# A nanobody against a PRC-barrel protein

The target is a PRC-barrel domain-containing protein from the Erythrobacter/Porphyrobacter group, possibly a single domain of it. Its site combines strands, loops and helices, with both nonpolar and charged side chains.

Target sequence: MKTLKLALLAGALAVTPAAAMAQEVGATIYGNDGNPVGTVSEIDDQVVVIDTGKHKAAVPVSMLYDADAGKSVNATRDQVDTMMDQRVAEANAKRDAALVVGASVVSAGGRDVGKLTEVDLAADRILLESPQGMLQMRKEHFAVNPQGQLAVLYSRDQIASAATGGGAAKTTGGAS

Starting nanobody: EVQLVESGGGLVQAGGSLRLSCVASGISIRGAVMAWYRQPPGNERDWVATIVGDDTDYADSVKGRFTVSRDNAKNTLYLQMNSLEPEDTATYYCWDYRYQIWGQGTLVTVSS

Folding the sequences together gives this model.
């Protein structure tokens, strides 16, 4: 006889059917620990984007379920953030390994833009030599493209414009 | 997680047009560095077009025929393909540089 506390039965009954309920932007999504994971920032019929404050994680709508706290996913905020952090860190590790003196650099479109003449990862200072001039850049301005090339995250025209001081006399940035 | 979903592929006769869509989930495409790639049957993925802010760049083989654009309100990247040729037959993928994420691809077949 289940006259043992409604609290035990309520725990079992807290899992409502996974009914197709509309989620709205701004709604809180909870984790399997009952704590907030984040808020809905975007939604369509198939995907919910949850903003954790640190990342925007896409989750299939089919993975949402109802629990006592509310609409939920089978993860905690920390687990979501760690997974997204790891994805960016892998891309950044490939980038940092490619940031070496003498490396050829392509534009975001894969066109030659120059080569690296100085790299100081600790100081976040990279010097790109292009035909139009020298540019001082930071690690965040680079990525490894699908072909395995070191790319600067600008078009060739953007790099040419930034490097163009033309005939302008400019002291080199190397005097630090 | 971040996801990219391509659509709009299909069978088209040479000289025809298609518009491909890439719907992003989990990120805003506003200001993102994104690209279109294509993989012809039995070949490696080739670069097609890139968008950086408002700037665009194209492979020589498609320049003047293809246009990349984005609709920030729909969080969607487009590839308008005009004057299609049999050599354009491929699976088309969108790519996001920050997360290094591909979509699943959409097949375009151009017949003579």
């Amino acid at each position: 006889m289940k006259t043992l506390k409604l609290a035990l039965l309520a725990g079992a009954l807290a899992v409502t059917p996974a009914a197709a309920m509309a989620q709205e932007v701004g709604a809180t999504i909870y984790g399997n620990d009952g704590n907030p994971v984040g808020t809905v920032s975007e939604i369509d019929d198939q995907v919910v984007v949850i903003d954790t404050g640190k990342h925007k994680a896409a989750v299939p709508v089919s993975m949402l379920y109802d629990a006592d706290a509310g609409k939920s996913v089978n993860a905690t905020r920390d687990q979501v953030d760690t997974m997204m952090d790891q994805r960016v860190a892998e891309a950044n590790a490939k980038r940092d390994a490619a940031l070496v003196v003498g490396a050829s650099v392509v534009s975001a479109g894969g066109r030659d833009v120059g080569k690296l003449t100085e790299v100081d990862l600790a100081a976040d200072r990279i010097l790109l030599e292009s035909p139009q001039g020298m540019l001082q850049m930071r690690k965040e301005h680079f990525a490894v493209n699908p072909q395995g090339q070191l790319a600067v995250l600008y078009s060739r025209d953007q790099i040419a414009s930034a490097a163009t001081g033309g005939g302008a006399a400019k002291t080199t940035g190397g005097a630090s | 997680e971040v996801q990219l979903v391509e659509s709009g592929g299909g069978l088209v006769q040479a000289g025809g047009s298609l518009r491909l869509s890439c719907v992003a989930s989990g990120i805003s495409i506003r200001g993102a560095v994104m690209a279109w790639y294509r993989q012809p049957p039995g070949n490696e993925r080739d670069w097609v077009a890139t968008i950086v802010g408002d700037d665009t760049d194209y492979a020589d083989s498609v320049k003047g025929r293809f246009t990349v654009s984005r609709d920030n309100a729909k969080n969607t990247l487009y590839l308008q393909m005009n004057s299609l040729e049999p050599e354009d037959t491929a699976t088309y993928y969108c790519w996001d540089y920050r997360y290094q994420i591909w979509g699943q691809g959409t097949l375009v077949t151009v017949s003579s």

All structures and binding effects here are computed, not measured. Residues are numbered sequentially along each chain, not by an antibody scheme. Each trial mutates the current lead, initially the starting nanobody.

## CDR2 and CDR3

Trial 1 is T50A/Y97R. Both original residues hydrogen-bond to the backbone of target A108, and Y97 also rests against target N145 and L153. The variant is dropped, with far worse predicted binding. It has no reliable pose; losing both hydrogen bonds or placing a charge beside a leucine could be responsible.

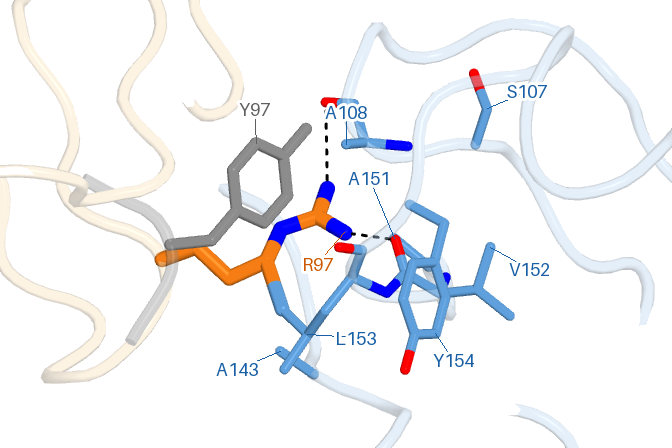
Y97R near target A108 and L153, with the old side chain gray, the new one orange and target residues blue. Throughout, dashed lines are the polar contacts of just the one model drawn; the description keeps to bonds found in a majority of the models.

Trial 2 is D55N/W95V. Binder D55 hydrogen-bonds to target S155 and Q158, while W95 lies against target P146. This variant should bind much less tightly than the current lead, by prediction. Its placement is uncertain, but valine plausibly cannot cover the proline as a broad indole ring does.

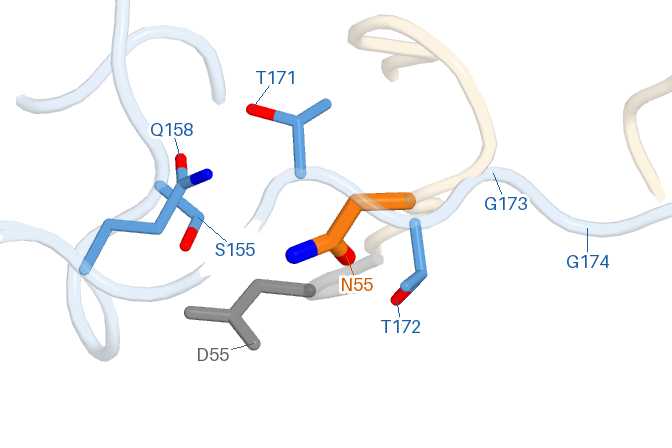
D55N near target S155 and Q158.

## CDR1 and its neighbouring loops

Trial 3 is G26R/Q100Y. Binder G26 grazes target K56, A57 and A58; Q100 hydrogen-bonds to target R87, K94 and V144. Introducing the pair is predicted to lower binding. R26 makes only glancing contacts. Y100 keeps the V144 bond and lies against target A91, K94 and A143, which may not repay the two lost bonds.

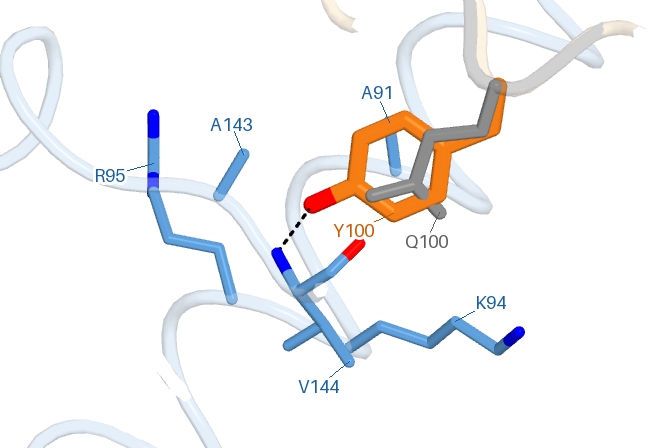
Q100Y near target A91, K94 and V144, with the old binder laid onto the new pose.

Trial 4, G26Y/Y97A, replaces the same glycine and the tyrosine that contacts target A108, N145 and L153. Versus the current lead, it is predicted to bind better, and both mutations are carried forward. Y26 nestles against target A57, V59, V80 and M83 and forms a backbone hydrogen bond with A58, while A97 still touches L153. An aromatic ring filling this nonpolar patch is a likely benefit, though neither mutation is tested alone.

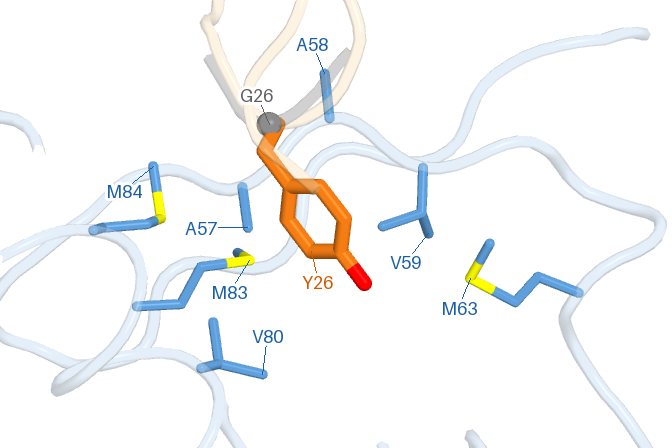
G26Y near target A57, A58, V59, V80 and M83, with the old binder laid onto the new pose.

Trial 5 is V33S/Y99H. Binder V33 touches target L153, and Y99 lies along target M84, R87 and V88. The variant shows essentially unchanged predicted binding and is not kept. S33 adds a hydrogen bond to the L153 backbone, perhaps offsetting the reduced reach of H99, which retains only R87.

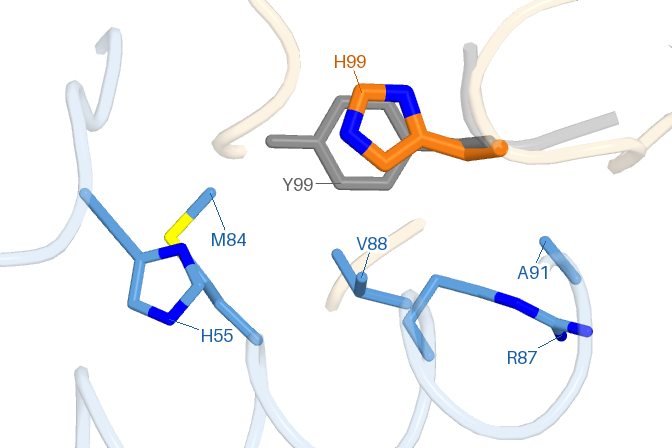
Y99H near target M84, R87 and V88.

Trial 6, Y26G/V33P, removes the ring beside target V59 and M83 and the valine on target L153. Once these mutations are in the sequence, affinity is expected to be far lower. No dependable pose emerges. Glycine would empty the nonpolar patch, and proline may distort the binder's backbone.

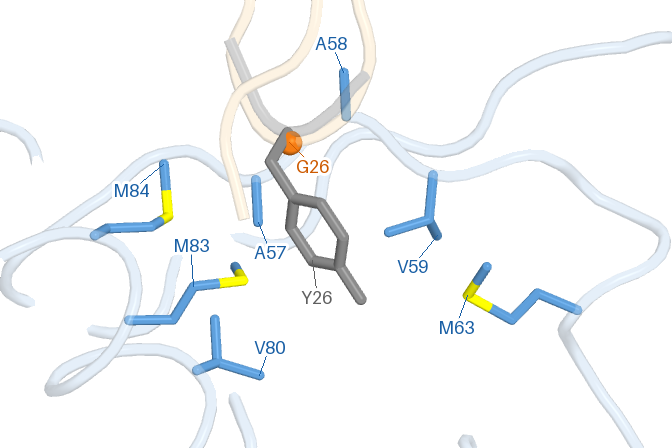
Y26G near target A57, V59 and M83, with the variant laid onto the earlier design's pose.

Trial 7 is V33Y/V52F. Binder V33 rests on target L153, and V52 only brushes target A108 and L153. The variant is a keeper, predicted to bind better, and becomes the current lead. Y33 holds the L153 contact and F52 reaches target Y154. The larger rings probably bury more surface, although binder T50 loses its hydrogen bond to target A108.

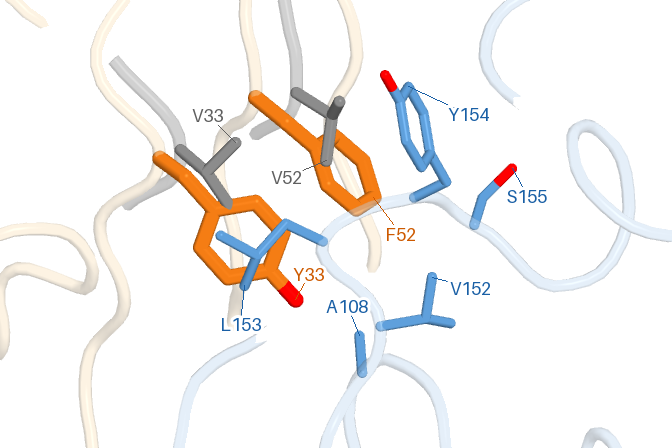
V33Y/V52F near target A108, L153 and Y154.

Trial 8 is G31Y/R98K. Binder G31 has no persistent contact, and R98 skims target V88 and A91. The modelled variant should bind more tightly than the current lead, and both mutations stay. Y31 grazes target E42 and G173, and K98 adds a faint contact with target S176. Such light contacts do not explain the gain.

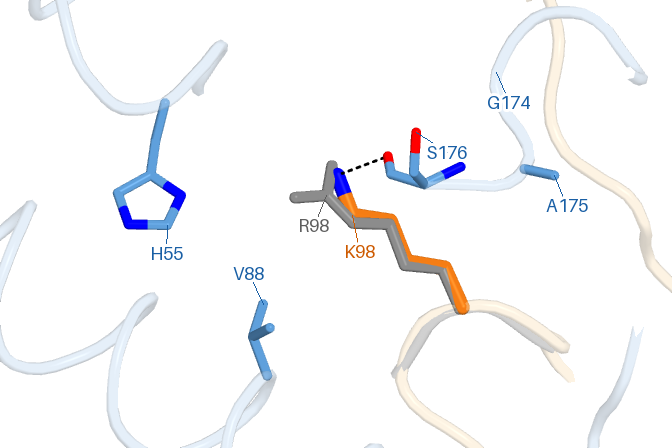
R98K near target V88 and S176.

## The charged edges

Trial 9 is D57T/Y58S. Binder D57 forms a salt bridge with target R111, to which the Y58 backbone hydrogen-bonds. Introducing the pair is predicted to lower binding sharply, so the current lead stands. T57 touches target G109, S58 has no lasting contact, and binder W47 also leaves R111. Those losses may contribute, as may a loosening of binder Y26, which parts from target A57 and M84.

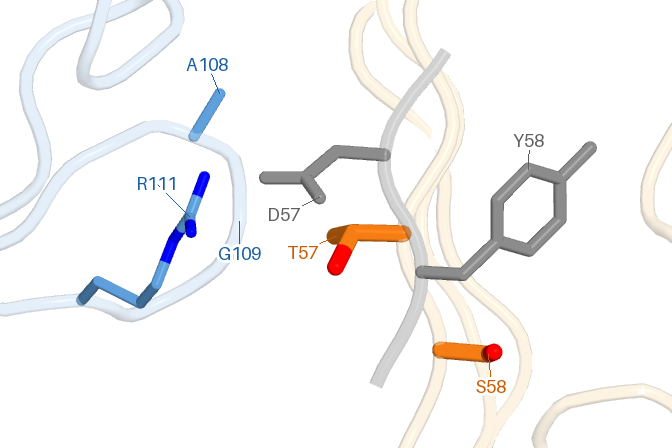
D57T/Y58S near target G109 and R111.

Trial 10 is S28I/R30Q. Binder S28 lightly touches target V49 and A58, while R30 forms salt bridges with target E42 and D44. Versus the current lead, the pair binds far worse in the prediction and is discarded. I28 settles against target V49 and K56, but Q30 only grazes E42. A neutral amide seems a poor substitute for a positive charge facing two carboxylates.

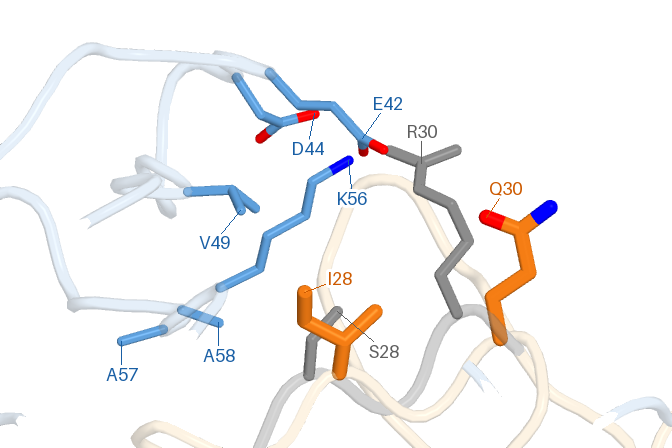
S28I/R30Q near target E42, D44, V49 and K56.

Trial 11, R30Y/Y99G, replaces that arginine and the tyrosine against target R87 and V88. The variant shows much poorer predicted binding and is set aside. The pose shifts, Y30 finds no stable partner, and G99 scarcely reaches R87. Losing the salt bridges and the helix contact together may release the binder from its position.

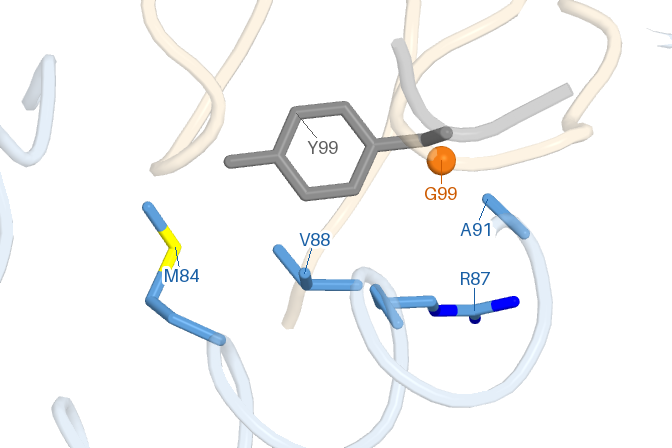
Y99G near target R87 and V88.

Trial 12 is Y26K/R30Q. Binder Y26 now covers target A57, V59, M83 and M84, and R30 pairs with target E42 and D44. With both mutations in place, computed affinity is far lower, and neither is kept. The pose is unreliable. Lysine probably suits the nonpolar patch poorly, but R30Q also appears in trial 10 and could account for much of the loss.

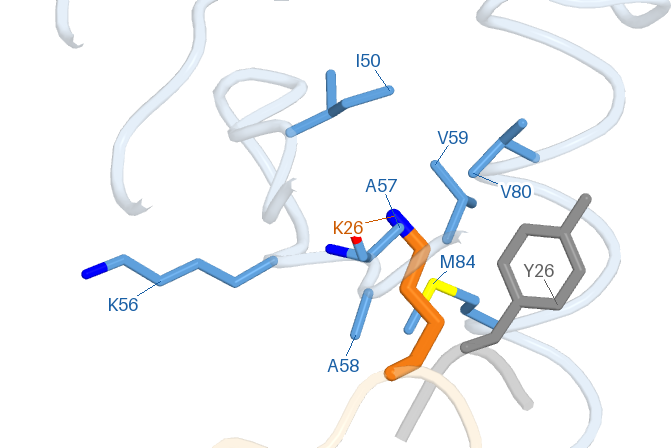
Y26K near target A57, V59 and M84, with the variant laid onto the earlier design's pose.

## Around target residues 143 to 155

Trial 13 is F52L/Q100L. Binder F52 now rests on target G173, and Q100 hydrogen-bonds to the backbones of target A91 and V144. The variant is dropped, with far worse predicted binding. L52 contacts target A108, L153 and Y154, while L100 moves toward target E90 and K94 and loses both bonds. As in trial 3, glutamine's hydrogen bonding appears hard to replace.

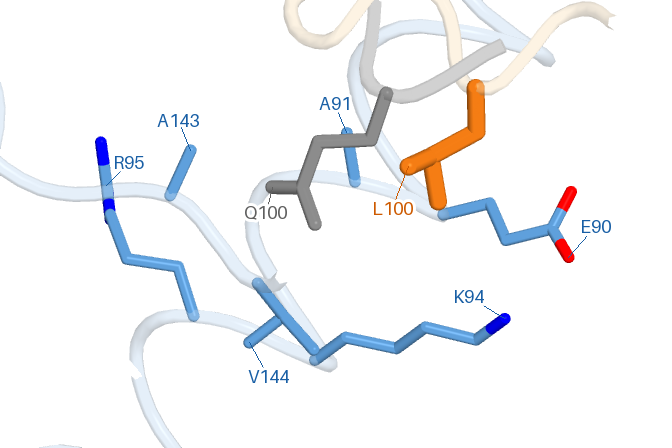
Q100L near target E90, A91, K94 and V144.

Trial 14 is Y33V/W95I. Binder Y33 touches target L153, and W95 spans target A143, N145 and P146. This variant is expected to bind much less tightly than the current lead, which is retained. V33 still reaches L153, whereas I95 makes no sustained contact, pointing to the missing indole as the likelier cause.

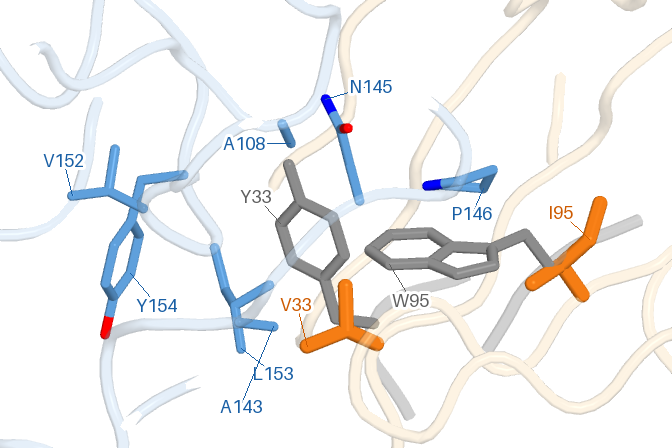
Y33V/W95I near target A143, N145, P146 and L153.

Trial 15, W95D/Y99S, replaces the same tryptophan and the tyrosine on target R87 and V88. Introducing these mutations is predicted to reduce binding greatly, and they are not kept. The binder cannot be placed with confidence, plausibly because small polar side chains leave both surfaces uncovered.

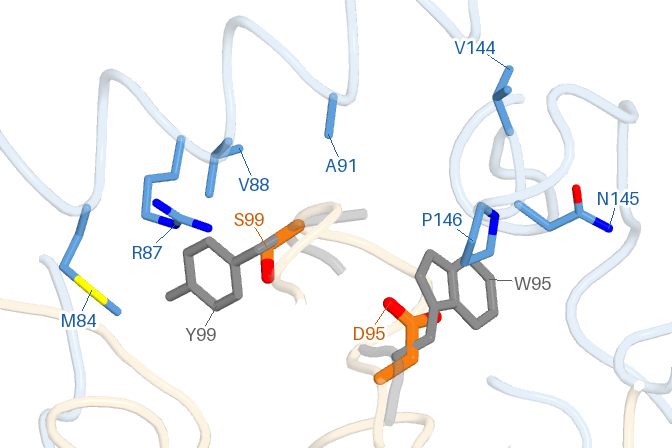
W95D/Y99S near target R87, V88, N145 and P146.

Trial 16 is F52H/D57W. Binder F52 contacts target G173, and D57 pairs with target R111. Versus the current lead, the variant is predicted to bind about equally well, so the lead is unchanged. H52 grazes target L153 and W57 grazes target S155, while binder positions 47, 57 and 58 all lose R111. The contacts do not explain this tolerance, which suggests that losing R111 is not enough to account for trial 9.

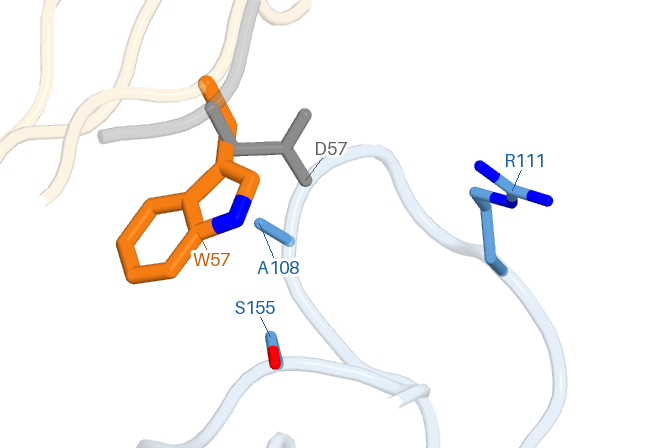
D57W near target R111 and S155.

## What the target asks of a binder

The best design comes from trial 8 and carries G26Y/G31Y/V33Y/V52F/Y97A/R98K. It has a confidently modelled interface and is predicted to bind far better than the starting nanobody.

Final nanobody: EVQLVESGGGLVQAGGSLRLSCVASYISIRYAYMAWYRQPPGNERDWVATIFGDDTDYADSVKGRFTVSRDNAKNTLYLQMNSLEPEDTATYYCWDAKYQIWGQGTLVTVSS

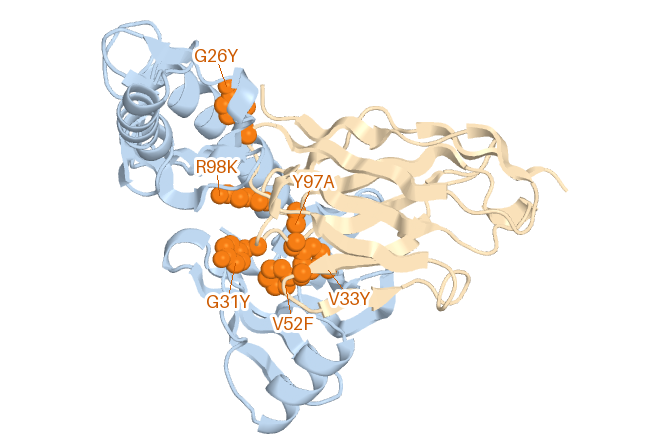
The final complex, with the target pale blue, the binder pale orange and side chains that differ from the start as orange spheres.

Because the mutations come in pairs, individual preferences are inferences. The predictions favor an aromatic ring at binder position 26 against target A57, V59, M83 and M84, and a positive charge at 30 facing target E42 and D44. In CDR3 they favor tryptophan at 95 over target A143, N145 and P146, a ring at 99 beside target R87, and glutamine at 100 for hydrogen bonding. Binder framework residues Y37 and W102 also cover target P146.

Near target L153, the favored combination is aromatics at binder positions 33 and 52 with a small residue at 97, although 33 and 52 tolerate some variation. The salt bridge to target R111 appears dispensable in at least one context. The predictions argue against shrinking W95, neutralizing R30, putting a positive charge or glycine at 26, or trading Q100's hydrogen bonds for nonpolar bulk.